The starting design is a nanobody against a DUF4174 domain-containing protein from Paracoccaceae.

Target sequence: MLRATLIALIAATALPATAQEVLDEYLWQARPIVLFANSPNDPRLVQQLDMLTQAERDLEERDVVIIVDTDDESDLRTEFRPQDFQFLLIGKDGQVQYRRPDPVPVRELVRVIDRMPLRRQEMGRN

Starting nanobody: QVQLVESGGGLVQAGGSLRLSCAASGSSSKIFNIGWYRQAPGKQRELVAVISTDDDPNYADSVEGRSTISSDNAKNTVYLQLSSLKPEDTAVYYCNAISFLPGYNVDIKQYWGQGTQVTVSS

Here is the predicted structure of the unmutated complex.
Amino acid sequence: MLRATLIALIAATALPATAQEVLDEYLWQARPIVLFANSPNDPRLVQQLDMLTQAERDLEERDVVIIVDTDDESDLRTEFRPQDFQFLLIGKDGQVQYRRPDPVPVRELVRVIDRMPLRRQEMGRN
Amino acid sequence: QVQLVESGGGLVQAGGSLRLSCAASGSSSKIFNIGWYRQAPGKQRELVAVISTDDDPNYADSVEGRSTISSDNAKNTVYLQLSSLKPEDTAVYYCNAISFLPGYNVDIKQYWGQGTQVTVSS
Repeated sequence: MLRATLIALIAATALPATAQEVLDEYLWQARPIVLFANSPNDPRLVQQLDMLTQAERDLEERDVVIIVDTDDESDLRTEFRPQDFQFLLIGKDGQVQYRRPDPVPVRELVRVIDRMPLRRQEMGRN
Repeated sequence: QVQLVESGGGLVQAGGSLRLSCAASGSSSKIFNIGWYRQAPGKQRELVAVISTDDDPNYADSVEGRSTISSDNAKNTVYLQLSSLKPEDTAVYYCNAISFLPGYNVDIKQYWGQGTQVTVSS
């Protein structure tokens, strides 16, 4: 009885790892950009997506993947607690490297990524 | 594949109105955000308004609340009604469609029309 109850509590405590489990897929593989918006047609989200689609080669070269989160109860929102539109860049090391409440121009995104230690190492091996 | 064709541009005097149309053709089984952008000479393209398949329009306030976006699903057409036009509204107006599904590793598809010129004389 007590052991079965404890096992159930352990399974319930696995809920806090859900956002981490999703992002763990990208660890050491990619640099996720998480775009938080309250709806799919938020003008800031649409503007950001327009900018990103114009720079596909720059993003591919830097192993960027795009996550769009419009679910107000998602695990990512529980973890990062965005207010409204939010741009979030996560490094390959899983750390939040850049966070802004407005759309980020691709030139600024590239500048931020190219200063990361792992990115400098990737470029030096060329 | 999606094709977008704009119409309804032209020359209009300040204070006038225009209705721009964006006719969409091709596959529409995906969710689309259809919007209007404008670009004046020497300026960056800017968002004016967007409407999605769930019918909630959003405005980037680039026309100071002087625009209304609507759709006619029977005609696969999106409209931008411009009113109280000013010379600074002179631009090429582009219809745009952005298709994606929210989630992880999002694949974004984007389509543009050729543009329609709006010229507002003082």

Residues are numbered sequentially along each chain, without an antibody numbering scheme. Nothing here is measured in a lab: structures and outcomes alike are computer predictions.

The binder's CDR1 and CDR2 meet the target's loop at Pro40 and Asn41. CDR3 lies against the target's helix at Leu49, Asp50 and Thr53, and forms backbone hydrogen bonds with its strand at Ile66 and Val68. Each trial is compared with the baseline, the best design so far.

## Trial 1: positions 98 and 104

Would a variant with I98F and Y104E outbind the starting design? Most likely yes, by a large predicted margin.

In CDR3, Phe98 keeps isoleucine's contact with target Leu49 and also reaches Asp50. Glu104 gives up tyrosine's packing against target Val22, Ile67 and Leu76. The pose shifts, bringing binder Phe32 onto target Pro40, Leu45 and Val68. Better hydrophobic packing may explain the gain, though neither substitution is isolated. Both enter the baseline.

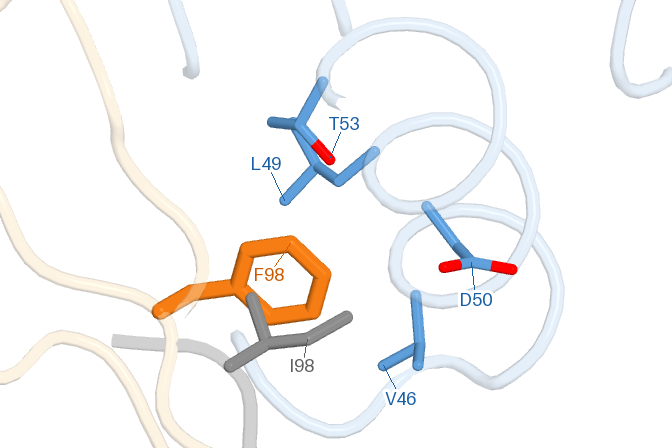
I98F beside target Val46, Leu49, Asp50 and Thr53, with the old side chain gray, the new one orange and target residues blue. These views use one predicted model apiece and draw its polar contacts as dashes; only those that persist from model to model count as bonds in the text.

## Trial 2: positions 106 and 107

Can I order V106F with D107G without worrying about losing binding? Yes, predicted binding improves.

In the shifted pose, binder Val106 only grazes the target. Phe106 nestles among target Leu52, Thr53, Glu56, Leu59, Glu60 and Ile66, and its backbone hydrogen-bonds to Ile66. Position 107 only brushes Ile66, before and after. The ring plausibly fills a hydrophobic pocket between helix and strand, though glycine's flexibility could contribute. Both substitutions are kept.

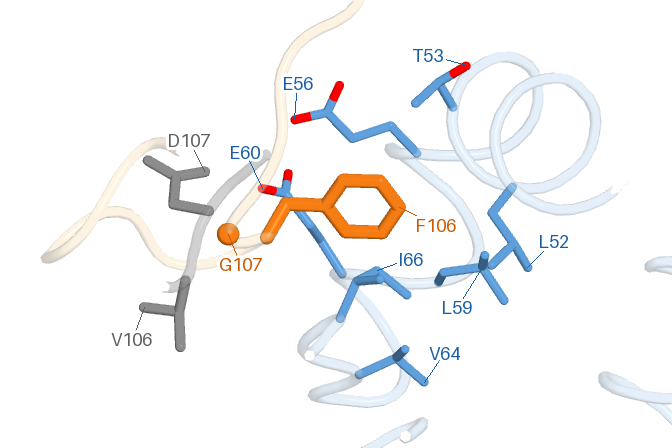
V106F and D107G near target Leu52, Leu59 and Ile66, with the old binder laid onto the new pose.

## Trial 3: position 105

Should I expect N105R to change binding? Yes, the prediction is a change for the better.

Binder Asn105 makes only glancing contact with target Glu60, Val64 and Val65. Arginine, longer and positively charged, forms a salt bridge with target Asp63. It probably suits this acidic edge of the site, and it joins the baseline.

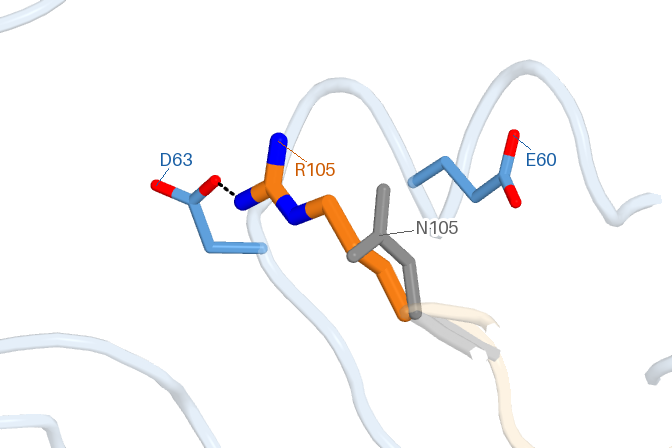
N105R with target Glu60 and Asp63.

## Trial 4: positions 34, 52, 100 and 104

In what direction, if any, would I34M, S52G, F100L and E104S together move predicted binding? Upward.

Binder position 34 has no steady target contact either way. Gly52 loosens serine's contact with target Pro40, Leu100 keeps phenylalanine's packing on Val68, and Ser104 just brushes Val65. Binder Phe32 settles against target Pro40, Leu45 and Val68, while Arg105 loses its salt bridge. No single substitution can be credited, and all four carry forward.

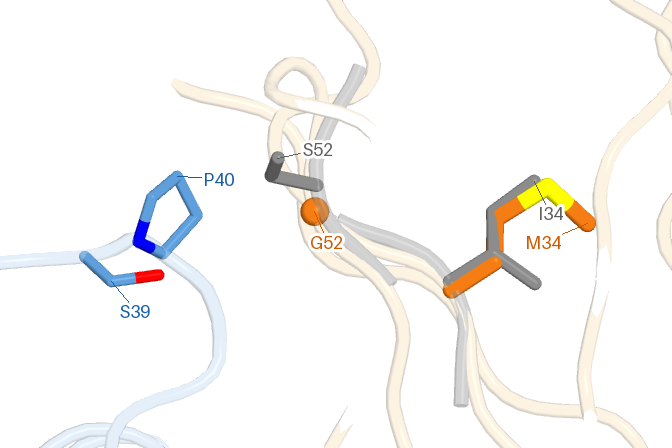
S52G and I34M, shown with target Ser39 and Pro40.

## Trial 5: positions 33 and 100

Is the variant with N33R and L100R a better, worse or equivalent binder? It is predicted to be worse.

In CDR1, Arg33 lies against target Pro40 and Val46 but lacks asparagine's hydrogen bond to the Pro40 backbone. Arg100 trades leucine's packing on target Val68 for hydrogen bonds to that residue's backbone and Thr70. Binder Phe32 loses several contacts, so two long, charged side chains may disrupt this largely nonpolar patch. The baseline stays.

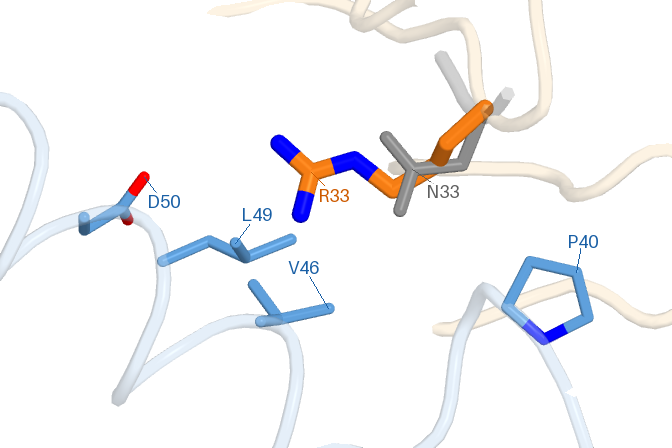
N33R near target Pro40, Val46, Leu49 and Asp50.

## Trial 6: positions 106 and 108

If built, would the variant with F106Y and I108K beat the baseline? Probably not; its predicted binding falls far short.

In the baseline, Phe106 fills its pocket and Ile108 rests on target Leu49, Thr53 and Ile66. The variant cannot be placed reliably, so its contacts are unknown. Burying a hydroxyl and a charge against these nonpolar side chains could be costly. Neither substitution is kept.

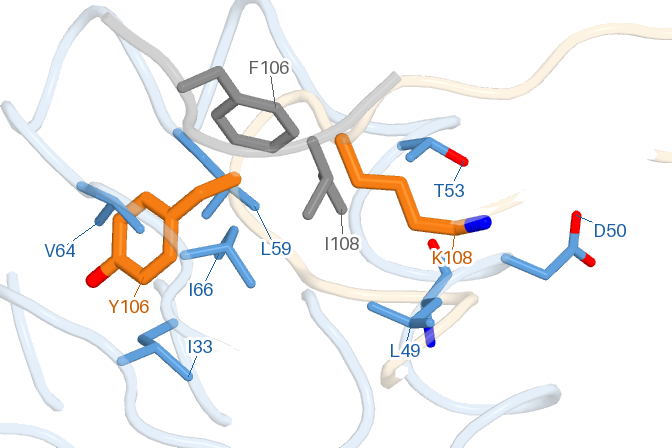
F106Y and I108K near target Leu49, Leu59 and Ile66, with the variant laid onto the earlier design's pose.

## Trial 7: positions 57 and 108

Can I order P57H with I108W and count on keeping binding? No, predicted binding drops sharply.

In CDR2, His57 loses the hydrogen bond from proline's backbone to target Asn41. Trp108 still contacts target Leu49 and Ile66 and hydrogen-bonds to Thr53, but binder Asp54 leaves target Ser39 and Pro40. The bulky indole may push the binder out of position, although histidine could share the blame. Both are dropped.

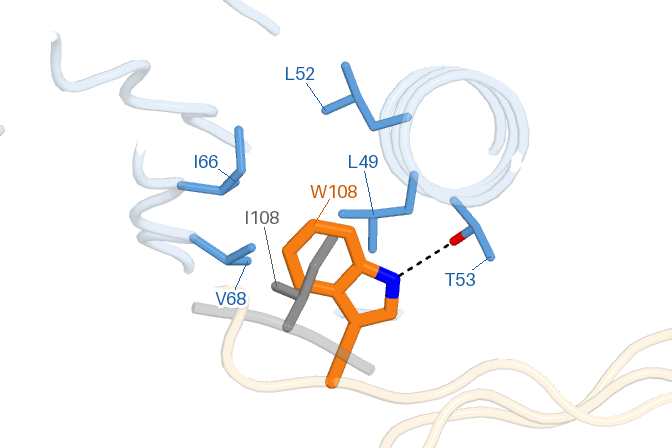
I108W among target Leu49, Leu52, Thr53, Ile66 and Val68.

## Trial 8: position 58

Should I expect N58V to leave binding intact? No, the modelled change is for the worse.

Like asparagine, Val58 in CDR2 lies against target Asn41, and it adds Pro43. However, binder Asp56 and Pro57 lose hydrogen bonds to Asn41. A side chain branched close to the backbone may fit this polar loop poorly. Asn58 remains.

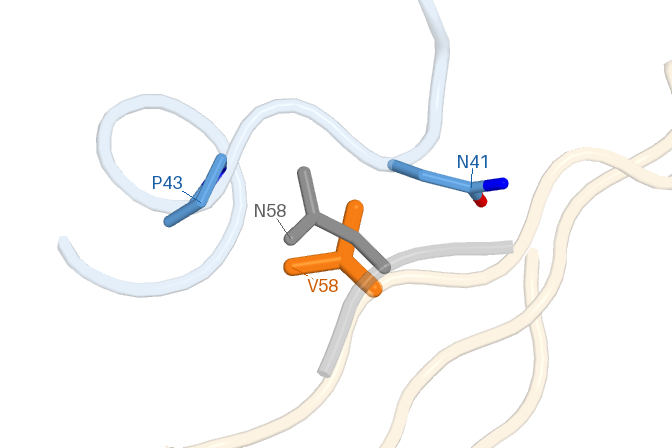
N58V beside target Asn41 and Pro43.

## Trial 9: positions 106 and 108

Which way, if any, would F106R with I108V move predicted binding? Downward.

Binder Arg106 leaves phenylalanine's pocket for target Tyr26, Val65 and Ile67, hydrogen-bonding to Tyr26. The smaller Val108 retains isoleucine's three partners. The vacated pocket is therefore the likelier cause, though the pair is tested together. The baseline is unchanged.

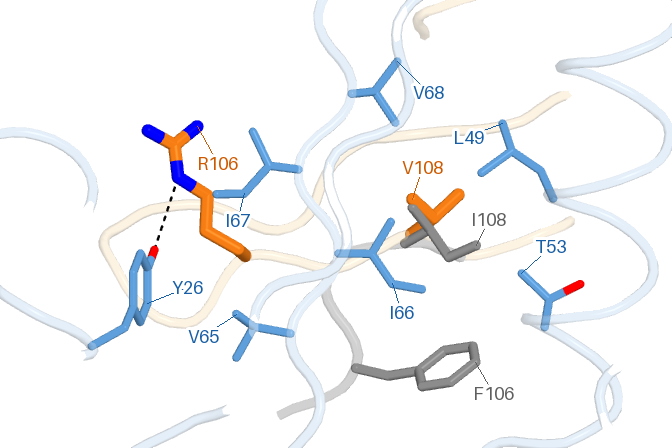
F106R and I108V near target Tyr26, Leu49 and Ile66, with the old binder laid onto the new pose.

## Trial 10: positions 100 and 106

How does L100G with F106Y compare: better, worse or equivalent? It is a far worse binder in the prediction.

Gly100 has no side chain to replace leucine's on target Val68. Tyr106 holds none of phenylalanine's contacts, perhaps because the pocket cannot accommodate its hydroxyl. Binder Phe32 also slips off target Pro40, Leu45 and Thr70. With several hydrophobic contacts lost at once, the blame cannot be divided. Neither substitution advances.

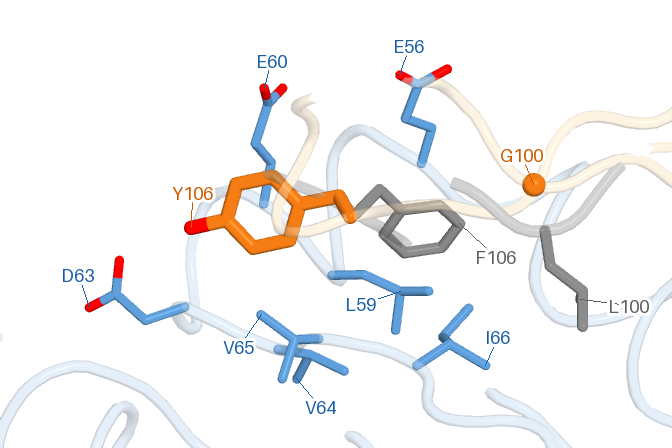
F106Y and L100G, shown with target Glu56, Leu59, Glu60 and Ile66.

## Trial 11: positions 33 and 54

Would a variant carrying N33Q and D54S bind better than the baseline? Probably not; it is predicted to be much weaker.

Binder Gln33 preserves asparagine's hydrogen bond to the target's Pro40 backbone. In CDR2, Ser54 loses aspartate's bond to target Ser39 and most of its contact with Pro40. Binder Asp56 and Pro57 lose bonds to target Asn41 too. This polar network may need side chains of just the right length. Both substitutions are discarded.

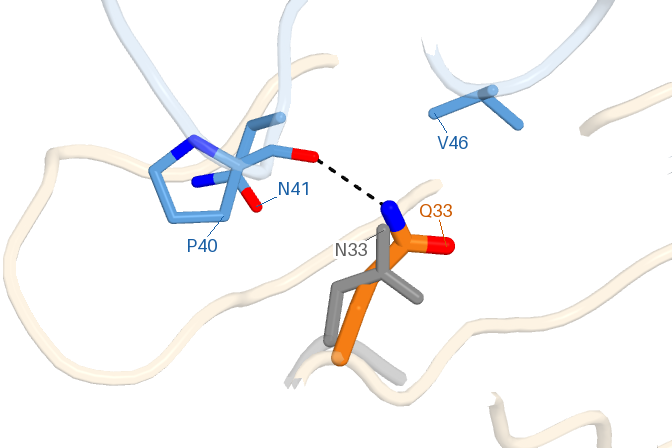
N33Q near target Pro40, Asn41 and Val46.

## Trial 12: position 106

Can I order F106K without risking binding? No, binding is expected to drop.

Of phenylalanine's six target partners, Lys106 keeps only Glu60, and the backbone bond to Ile66 disappears. Nearby glutamates might seem to invite a positive charge, but this lone substitution suggests that filling the hydrophobic pocket matters more. Phe106 stays.

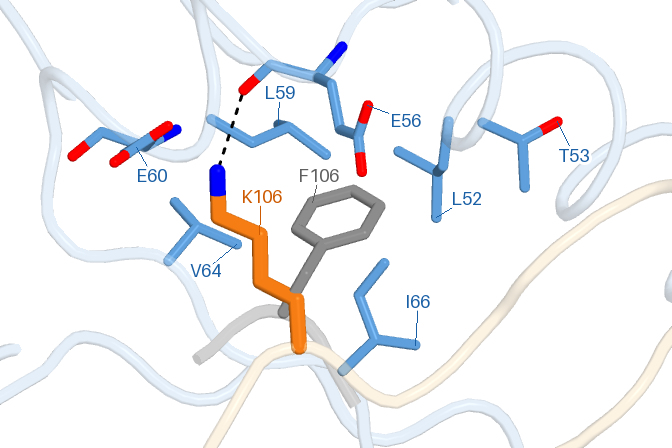
F106K with target Leu52, Glu56, Leu59, Glu60 and Ile66.

## Trial 13: positions 105 and 108

Should I expect R105K with I108W to alter binding? Yes, predicted binding becomes far worse.

Binder Lys105 keeps the charge but only skims target Glu60, where arginine packs. Trp108 adds target Leu52 to isoleucine's contacts, while binder Phe98 loses target Thr53. Both variants containing Trp108 fare badly, which suggests crowding, though neither tests it alone. The baseline stands.

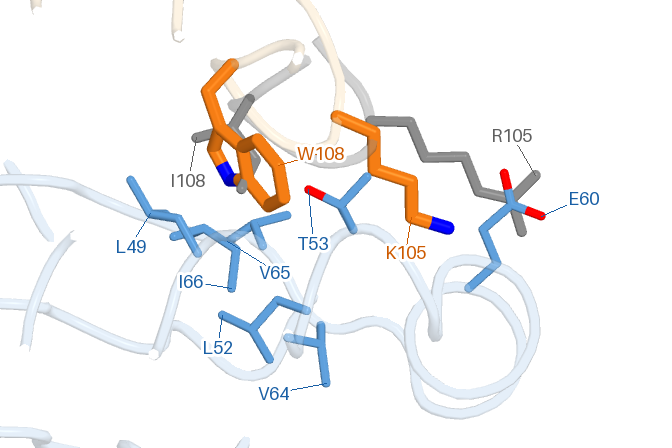
I108W and R105K near target Leu49, Leu52, Glu60 and Ile66.

## Trial 14: positions 57 and 104

In what direction, if any, would P57G with S104A move predicted binding? Neither; it stays about level.

Binder Gly57 and neighboring Asp56 each lose a hydrogen bond to target Asn41. Ala104, like serine, only grazes target Val65. Those two bonds appear dispensable here, so their loss alone is unlikely to explain the declines in earlier trials. With no gain, the pair is left out.

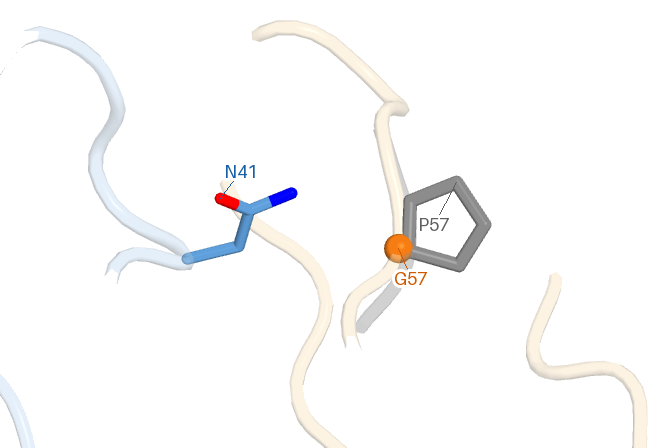
P57G beside target Asn41.

## Trial 15: position 50

Does V50I make a better, worse or equivalent binder? A roughly equivalent one, as modelled.

At the base of CDR2, Ile50 contacts target Asn41 and Val46 just as valine does. The extra carbon apparently fits without finding a new partner, and small contact losses elsewhere have little effect. The baseline keeps Val50.

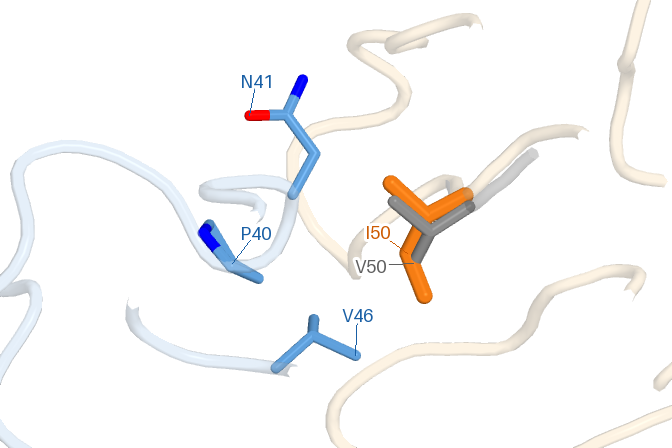
V50I with target Pro40, Asn41 and Val46.

## Trial 16: positions 58 and 105

Assuming it were built, would the variant with N58T and R105Y beat the baseline? Probably not; predicted binding is weaker.

Binder Thr58 gains hydrogen bonds to target Asn41 and contact with Pro43, while Asp56 loses a bond to Asn41. Tyr105 gives up arginine's charge and its packing on target Glu60. That loss may outweigh the new bonds, or threonine's branching may hurt, as valine's seems to. Neither is adopted.

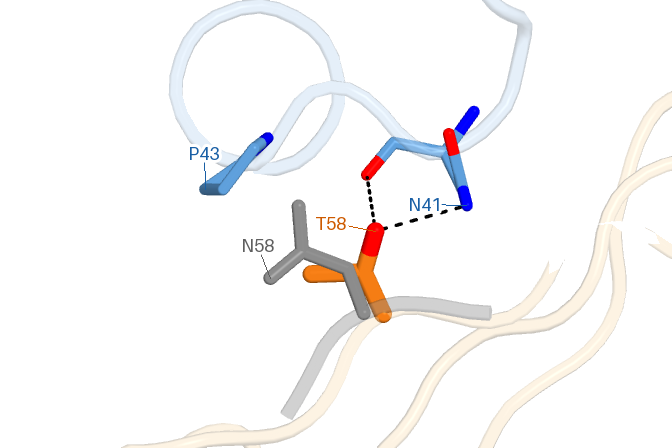
N58T beside target Asn41 and Pro43.

## Trial 17: position 106

Can I order F106H and expect binding to hold? No, the predicted drop is large.

Binder His106 hydrogen-bonds to the backbone of target Val64, but of phenylalanine's partners it retains only Leu59. Its smaller, more polar ring probably fills the pocket poorly, so being aromatic seems insufficient. Phe106 is retained.

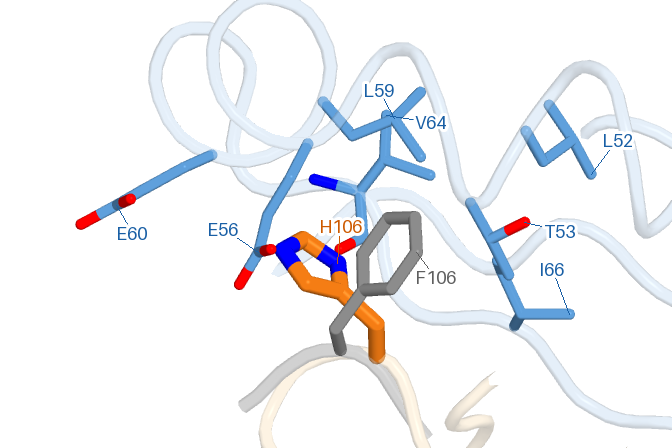
F106H with target Leu52, Leu59, Val64 and Ile66.

## Trial 18: position 32

Should I expect F32R to preserve binding or change it? Change it, with weaker binding predicted.

In CDR1, Phe32 covers target Pro40, Leu45, Val68 and Thr70, whereas Arg32 merely brushes Pro40. A flexible, charged side chain is probably a poor replacement for a flat ring on this mostly nonpolar surface. The baseline keeps Phe32.

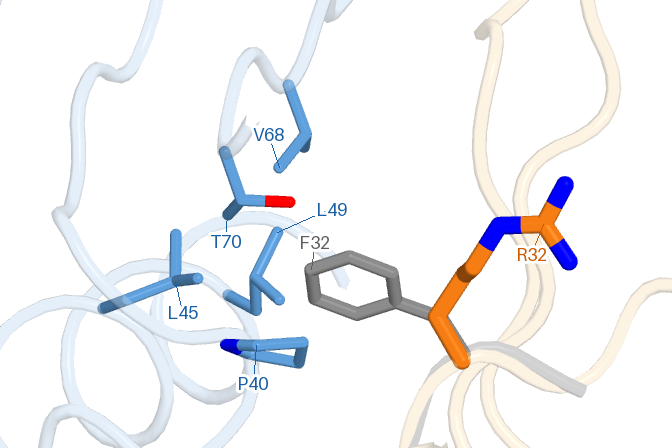
F32R near target Pro40, Leu45, Leu49, Val68 and Thr70.

## What the target wants

The best design overall comes from trial 4 and is predicted to bind far better than the start. It carries I34M, S52G, I98F, F100L, Y104S, N105R, V106F and D107G.

Final nanobody: QVQLVESGGGLVQAGGSLRLSCAASGSSSKIFNMGWYRQAPGKQRELVAVIGTDDDPNYADSVEGRSTISSDNAKNTVYLQLSSLKPEDTAVYYCNAFSLLPGSRFGIKQYWGQGTQVTVSS

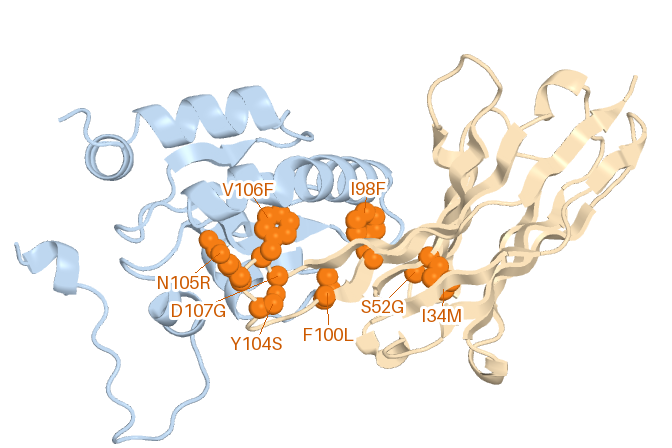
The whole final complex, with the target pale blue, the binder pale orange and side chains that differ from the start as orange spheres.

The predictions favor well-fitted hydrophobic side chains at the core of the interface. The clearest cases are binder Phe106, between target Leu52, Leu59 and Ile66, and binder Phe32, over target Pro40, Leu45 and Val68. Binder Phe98 and Ile108 cover target Leu49 and Thr53, and Leu100 covers Val68, although these three are never changed alone.

Around that core, the predictions favor arginine at binder position 105, near target Glu60 and Asp63, and keeping binder Asn33, Asp54 and Asn58 against the target's Ser39 to Asn41 loop. Binder positions 50, 57 and 104 tolerate the small changes in trials 14 and 15.

They argue against charged or polar replacements at 106, arginine at 32 and valine at 58. On evidence from paired substitutions only, they also disfavor tryptophan or lysine at 108 and arginine or glycine at 100.